The target was a VRR-NUC domain-containing protein from an uncultured Caudovirales phage, possibly just one domain of it. The site combined a helix, the loop residue just after it, and neighboring strands and loops. The binder was an antibody Fv.

Target sequence: MKELTASQITAQAIKILESRFCFVWRQNNLAVRGRTFTGLKGVPDIIGYQKHTGVSVYCEVKTKTDKVSQYQIDFMNKAKTSGCHCLIATDVDGEVTLKEWPNY

Starting binder: VH: QVQLLESGGKLVKPGGSLRLSCAASGFTFSNYMMIWIRQAPGKGLEWISYIEGLFGPPIYADSLMGRFTISRDNAKNSLYLQMNSLRTEDTAVYYCARSNNPFSSLKIPSIGFQHWGQGTLVTVSS VL: DIVMTQSPLSLPVTPGEPASISCRSSQSLLNRWGDNLLEWYLQKPGQSPQLLIYLAKYRASGVPDRFSGSGSGTDFTLKISRVEAEDAGVYYCMQGYDAPLTFGGGTKVEIK

This is the structural model for those sequences.
């Protein structure tokens, strides 16, 4: 049983969300060419919205060994209380599983 | 085994209201998209609305113009359709159906609906 | 909304002969993963619809191999190689590409 990479989990999570009529994409949060990262910290790996309703969708991708950062908790908890749909995608026995963002 | 059982269909007058129920069993209800589909006598299938188990407000066919409200109670494994301002053209058999895949995964590469209830008849007539 | 157009509306068939049903969508049903999100359903008299074909071409579990689906993009076909009495009913195509999910108008297959 091989562990899925973050990239594999991301691709499958996007496919799942698209099958449920979401428009989503992978969010890149990398610094560019020696500049300080100026983006918002804690933004999840997958961002988009449910089509036809406009509800924001945020999905964090975690491999088996990844930890959830305090920045991610702060972002997702605020988003959840604001009515956004907040999710986590993980590898469960070689399959990608989406769940609601846990209460922290 | 998956079972879906609609109830609440009856004769109502135009302008009236009616609430349909769909009792679900044999699966983890909260993980699945649930939908209402109707079929007027002698006519084809018309999608009405769907509701996800885990996120987002429901989505409706434009033709309903805000008259119908889908809801679910995950603790009771039940799906509902509140129908207001009923018109004669709302006369139909109303089916509930479950998506093939749970929200959490895409194991069957089909979004369609293998699991349907038997339907409940709504008649809107003077 | 994606409009699904079926033809013919009615199809009387002698048992043992082939049948062909057409479905056209108002936009492409091909997603970026290479799948055509088109399904075929059969509603037998007095029953709820049953899934026959998913992703335009794959038979659902328990569906006899006389049923086949083909097509891509906007044009799709369901074929029954040798119609049997149990195949009578109304056939619907449905697009699963985007909400609202929409069905074709149906093709009534009658056994003569």
């Amino acid at each position: 049983m091989k562990e899925l990479t973050a990239s594999q989990i991301t691709a499958q999570a996007i496919k799942i969300l698209e099958s449920r009529f979401c428009f989503v994409w992978r969010q890149n949060n990398l610094a560019v060419r020696g500049r300080t990262f100026t983006g918002l910290k804690g933004v999840p790996d997958i961002i988009g919205y449910q089509k036809h309703t406009g509800v924001s969708v945020y999905c964090e991708v975690k491999t088996k060994t990844d930890k959830v950062s305090q920045y991610q908790i702060d972002f997702m908890n605020k988003a959840k209380t604001s009515g956004c749909h907040c999710l986590i995608a993980t590898d469960v026995d070689g399959e990608v599983t989406l769940k609601e963002w846990p209460n922290y | 085994q998956v079972q879906l059982l609609e109830s609440g269909g009856k004769l109502v007058k135009p302008g009236g209201s009616l609430r349909l129920s769909c009792a679900a069993s044999g699966f983890t209800f909260s993980n699945y998209m649930m939908i209402w589909i109707r079929q007027a006598p002698g006519k084809g299938l018309e999608w009405i609305s769907y509701i996800e188990g885990l996120f987002g407000p429901p989505i409706y066919a434009d033709s309903l113009m805000g008259r119908f409200t889908i809801s679910r109670d995950n603790a009771k494994n039940s799906l509902y359709l509140q129908m207001n301002s009923l018109r004669t053209e709302d006369t139909a058999v109303y089916y509930c159906a479950r998506s093939n895949n749970p929200f959490s995964s895409l194991k069957i590469p089909s979004i369609g609906f293998q699991h349907w209830g038997q339907g409940t008849l709504v008649t809107v007539s003077s | 909304d994606i409009v699904m157009t079926q033809s013919p509306l009615s199809l009387p068939v002698t048992p043992g002969e082939p049948a062909s049903i057409s479905c056209r969508s108002s936009q492409s049903l091909l997603n970026r993963w290479g799948d055509n999100l088109l399904e075929w359903y059969l509603q037998k008299p007095g029953q709820s619809p049953q899934l026959l074909i998913y992703l335009a071409k794959y038979r659902a579990s328990g569906v006899p191999d006389r049923f086949s689906g083909s097509g891509s993009g906007t044009d799709f076909t369901l074929k029954i190689s040798r119609v049997e009495a149990e195949d009578a009913g109304v056939y619907y195509c449905m697009q699963g590409y985007d909400a609202p999910l929409t069905f074709g108008g149906g093709t009534k297959v009658e056994i003569k």

All structures were modelled, and every verdict on binding came from computation rather than measurement. Numbering is sequential along each chain. Binder residues are marked VH or VL, and unmarked residues are the target's.

At the start, VH Y50, VH I111, VL A99 and VL L101 surrounded F21. Salt bridges joined VH E52 to R20, VL R32 to E18 and VL D98 to K51, while CDR-H2 and CDR-H3 reached the strands. This design was the initial baseline, the best so far, on which each mutant was built and against which it was judged.

After two CDR-H2 mutations, VH F to W at position 55 and G to L at position 56, the binder was predicted to hold the target about as tightly as the baseline did. VH F55 had packed on C22, Q50 and H85, whereas the tryptophan lay against E100. The leucine took over Q50 and H85, which glycine had only grazed, so the pair may largely have traded contacts. Neither was kept.

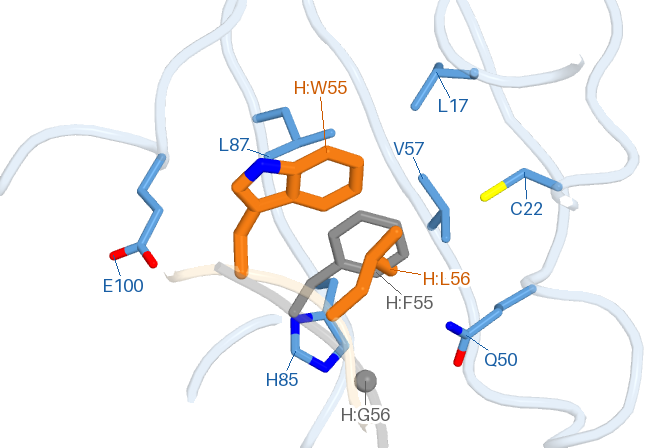
VH F to W at position 55 and G to L at position 56 near Q50, H85 and E100, with old side chains gray, new ones orange and target residues blue. The close-ups each come from a single predicted structure, whose polar contacts are dashed; the text follows the consensus of the predictions, so the two can differ.

Changing VH Y to F at position 32 in CDR-H1 and L to V at position 54 in CDR-H2 was neutral for predicted binding. The tyrosine had brushed R20, and the phenylalanine made no lasting contact. The leucine had skimmed H85 and E100, the valine only E100. Such peripheral residues probably had little to lose, and the baseline stood.

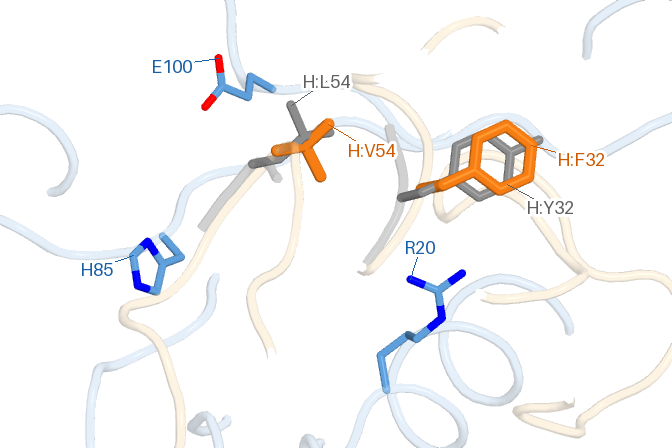
VH Y to F at position 32 and L to V at position 54, with R20, H85 and E100.

For modelled binding, VL W to Y at position 33 in CDR-L1 was inconsequential. Tryptophan had rested on I14 and K15 and hydrogen-bonded to E18. Tyrosine rested on K15 and E18 and preserved the bond, suggesting that either aromatic donor could serve. It was not adopted.

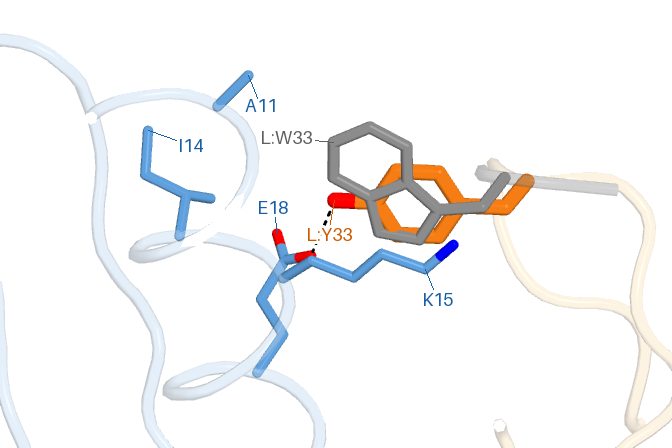
VL W to Y at position 33 beside A11, I14, K15 and E18.

With VL R to H at position 32 in CDR-L1 and G to W at position 96 in CDR-L3, the binder was expected to hold on more loosely than the baseline. Histidine replaced the salt bridge to E18 with a hydrogen bond and packing. Tryptophan pressed on S19 where glycine had hardly reached F21, and VL A99 stopped packing on F21. This mutant alone could not apportion the blame, and it was dropped.

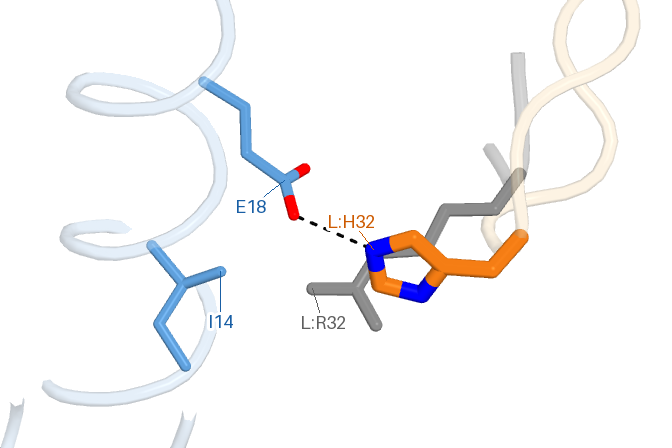
VL R to H at position 32, with I14 and E18.

On its own, VH G to L at position 56 made no real difference to computed binding. Leucine settled on C22, Q50 and H85, and the backbones of VH F55 and VH P57 gained hydrogen bonds to H85 and Q50. The contacts did not explain why these additions brought no benefit. Glycine stayed.

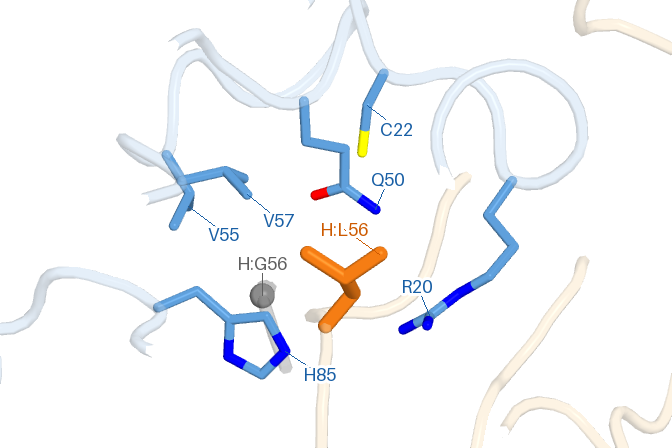
VH G to L at position 56 among C22, Q50, V55 and H85.

For predicted binding, VH S to T at position 104 in CDR-H3 mattered little. Both residues formed a backbone-to-backbone hydrogen bond with L98, an interaction that needs no particular side chain. VH L106 lost its packing on K15 at no evident cost, and serine was retained.

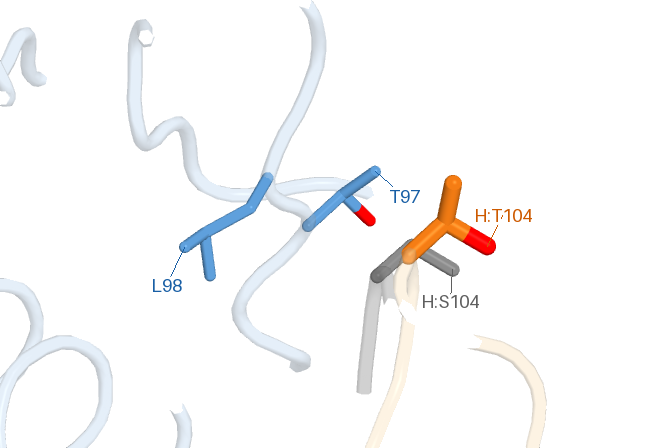
VH S to T at position 104 next to T97 and L98.

After VH E to S at position 52 in CDR-H2 and VL A to D at position 99 in CDR-L3, the modelled hold was far looser than the baseline's. Serine gave up the salt bridge and packing with R20. VH N101 also lost its bond to R20, and VH F103 left L87 and L98. The aspartate, like alanine, packed on F21 and hydrogen-bonded to H52, but put a charge beside an aromatic ring. Either mutation could have been responsible, and both were discarded.

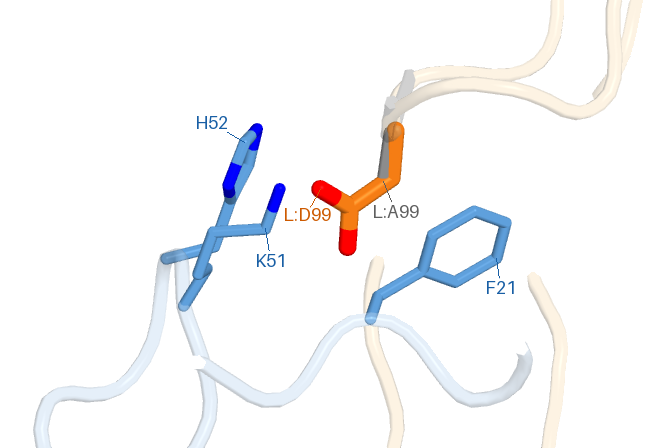
VL A to D at position 99, with F21, K51 and H52.

Alone, VL R to H at position 32 was computed to be neutral for binding and was not carried forward. Histidine again packed on and hydrogen-bonded to E18, apparently an adequate substitute for the salt bridge, and VL A99 again lost F21. The earlier double mutant's loss therefore pointed to the bulky tryptophan at VL position 96, alone or in combination.

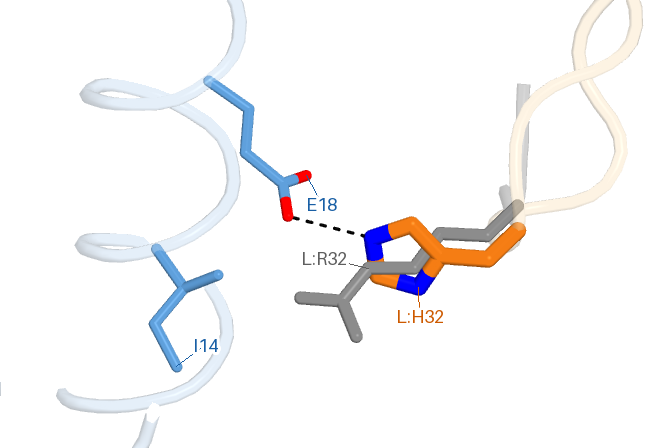
VL R to H at position 32 facing I14 and E18.

For expected binding, VH N to D at position 101 in CDR-H3 was harmful, so asparagine stayed. The backbone hydrogen bond to R20 survived, but VH F103 and VH S104 both lost hold of L98, and VH L106 left K15. A negative charge near arginine might look attractive, yet here it seemed to unsettle the rest of the loop.

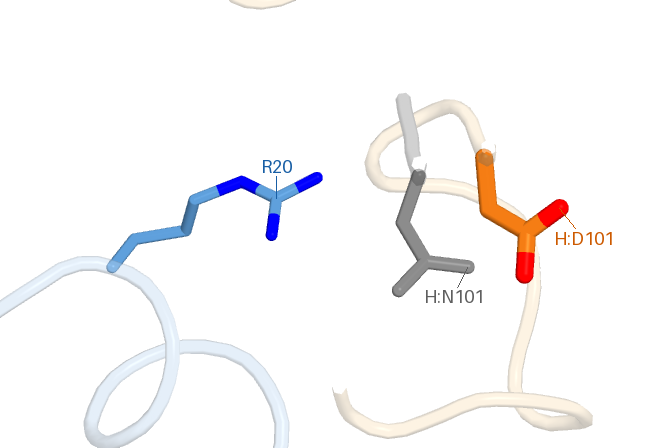
VH N to D at position 101 beside R20.

With VH L to K at position 106 in CDR-H3 and VL L to E at position 101 in CDR-L3, the binder was predicted to hold on much more loosely than the baseline. Lysine abandoned the leucine's packing on K15 and I16 and scarcely reached E95. Glutamate remained against F21, where shielding its charge from water was probably costly. Hydrogen bonds from VH S104 to L98 and VL D98 to H52 also disappeared. The pair was rejected with its effects unseparated.

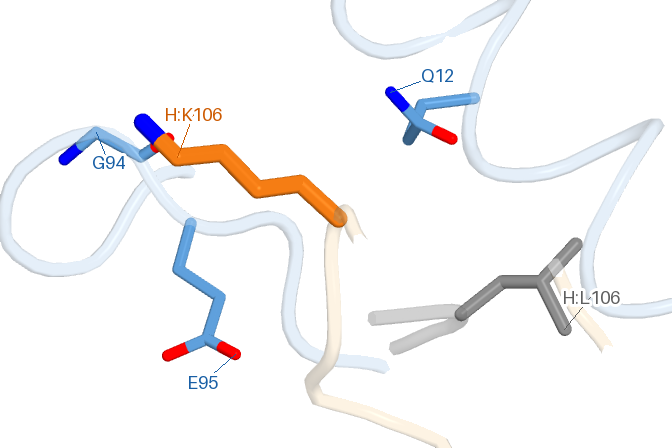
VH L to K at position 106 near Q12, G94 and E95, with the old binder overlaid on the new pose.

Changing VH S to M at position 99 in CDR-H3 and VL G to N at position 96 hurt modelled binding. Methionine packed on R20, which serine had only brushed, while asparagine was as marginal to F21 as glycine. VH L106 lost K15, but that had been tolerated before, so the contacts offered no clear cause. Both small residues were retained.

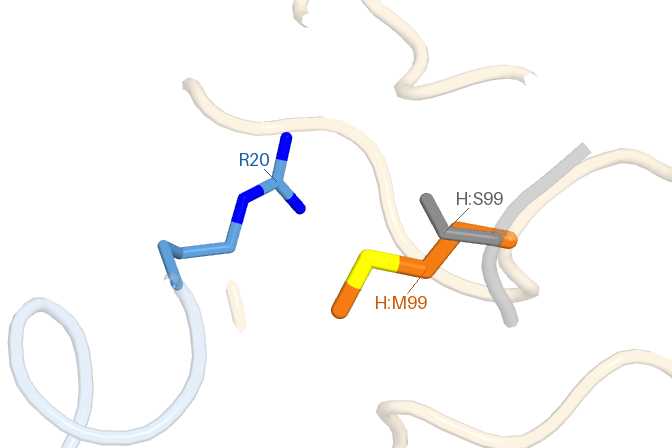
VH S to M at position 99, with R20.

For computed binding, VH L to R at position 106 was of little consequence. Arginine exchanged K15 and I16 for a salt bridge with E95, packing on G94 and E95, and a hydrogen bond to the D93 backbone. VH F103 took over the backbone bond to L98 from VH S104. These gains plausibly offset the losses, and positive charge was evidently tolerable here. Leucine remained in the baseline.

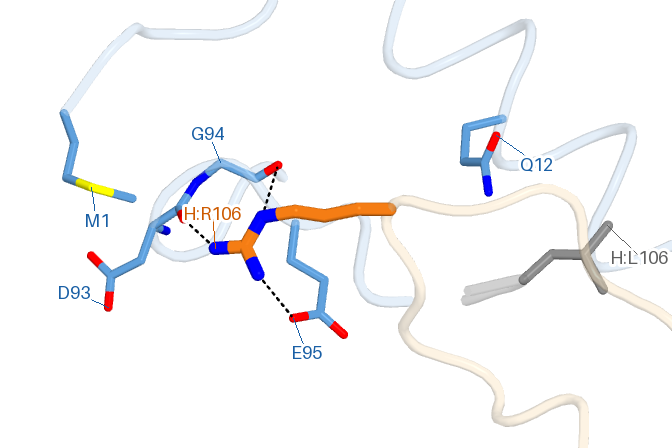
VH L to R at position 106 near D93, G94 and E95, with the old binder overlaid on the new pose.

After VL W to E at position 33, the predicted hold was looser than the baseline's. Glutamate still packed on K15, but lost I14 and put a negative charge close to E18, where tryptophan and tyrosine had each offered a hydrogen bond. Repulsion and the missing ring were likely causes, and the mutation was dropped.

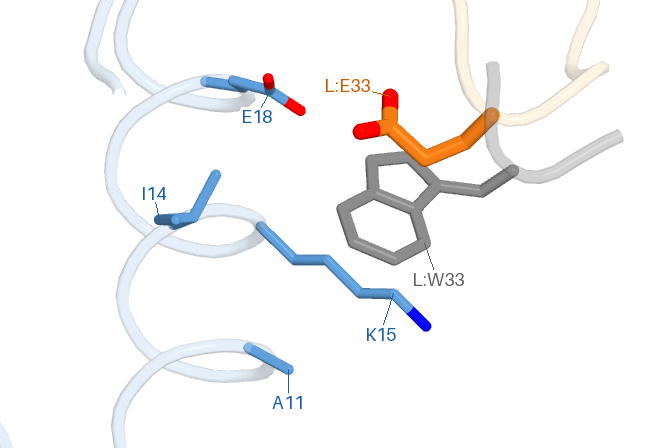
VL W to E at position 33, with A11, I14, K15 and E18.

The change of VH Y to L at position 50 in CDR-H2 left expected binding about the same. Leucine packed on F21 as tyrosine had, although VL A99 slipped off that ring. A nonpolar surface seemed sufficient here, aromatic or not. The baseline was unchanged.

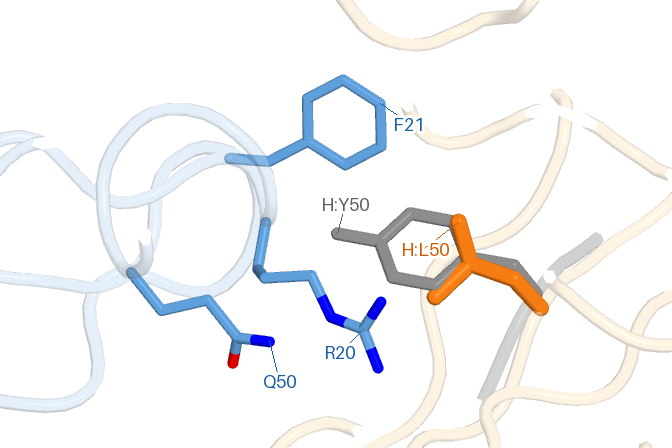
VH Y to L at position 50 near R20, F21 and Q50.

For modelled binding, combining VH F to T at position 103 in CDR-H3 with VL D to T at position 98 in CDR-L3 was detrimental. Phenylalanine had packed on L17, R20, L87 and L98, whereas the small threonine only skimmed that region. The VL threonine forfeited the salt bridge with K51 and the hydrogen bond to H52. Either loss might have accounted for the result, and neither mutation was kept.

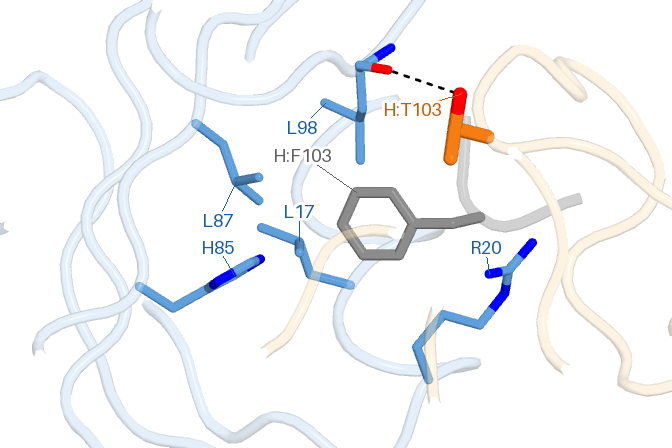
VH F to T at position 103 among L17, R20, L87 and L98.

After VH F to W at position 55 and VL A to L at position 99, the binder was predicted to hold on more tightly than the baseline. Tryptophan kept the phenylalanine's contacts with C22, Q50 and H85. Leucine packed on H52 as well as F21, although the backbone bond to H52 vanished and VL L101 left F21. Larger nonpolar side chains may have fitted these surfaces more fully, but neither was tested alone. This mutant became the baseline.

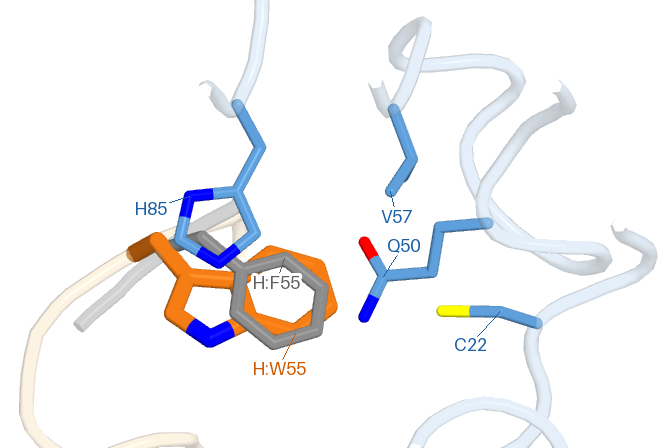
VH F to W at position 55, with C22, Q50, V57 and H85.

The change of VH F to W at position 103 helped computed binding. In the new baseline, phenylalanine made only glancing contact with I16, R20, L87, L98 and E100. Tryptophan packed on L87, L98, K99 and E100, probably because its broader ring could cover the leucines and the aliphatic stems of their charged neighbors. It was carried forward.

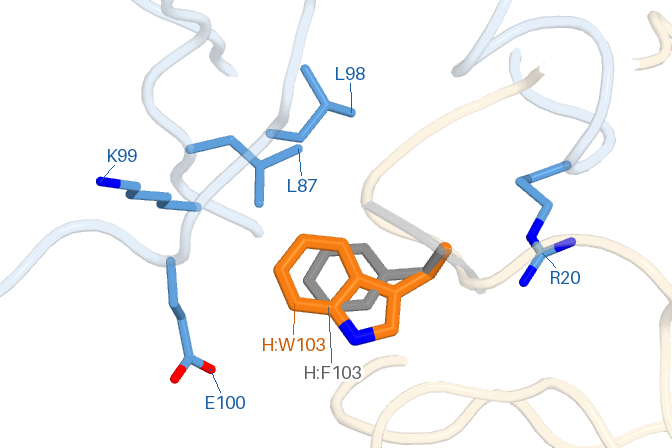
VH F to W at position 103 near R20, L87, L98, K99 and E100.

The best design overall carried VH W55, VH W103 and VL L99. It was predicted to bind better than the start, with a confidently modelled interface.

Final binder: VH: QVQLLESGGKLVKPGGSLRLSCAASGFTFSNYMMIWIRQAPGKGLEWISYIEGLWGPPIYADSLMGRFTISRDNAKNSLYLQMNSLRTEDTAVYYCARSNNPWSSLKIPSIGFQHWGQGTLVTVSS VL: DIVMTQSPLSLPVTPGEPASISCRSSQSLLNRWGDNLLEWYLQKPGQSPQLLIYLAKYRASGVPDRFSGSGSGTDFTLKISRVEAEDAGVYYCMQGYDLPLTFGGGTKVEIK

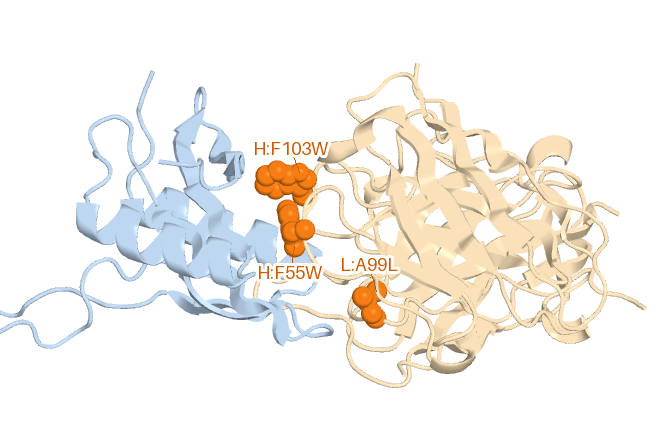
The final complex, with the target pale blue, the binder pale orange and side chains that differ from the start as orange spheres.

The predictions favored a large aromatic at VH position 103 over L87 and L98, the only gain traced to a single mutation. As a pair, they also favored VH W55 against H85 and VL L99 against F21 and H52. Around F21, they supported nonpolar side chains, including tyrosine or leucine at VH position 50. E18 suited an aromatic hydrogen-bond donor at VL position 33 and arginine or histidine at VL position 32. VH position 104 met L98 through its backbone and accepted serine or threonine, while VH position 106 accepted leucine or arginine.

The predictions argued against acids at VL position 33 and VH position 101. On the weaker evidence of double mutants, they also favored keeping the salt bridges from VH E52 to R20 and VL D98 to K51, leaving VL G96 and VH S99 small, and avoiding negative charge beside F21 at VL positions 99 and 101.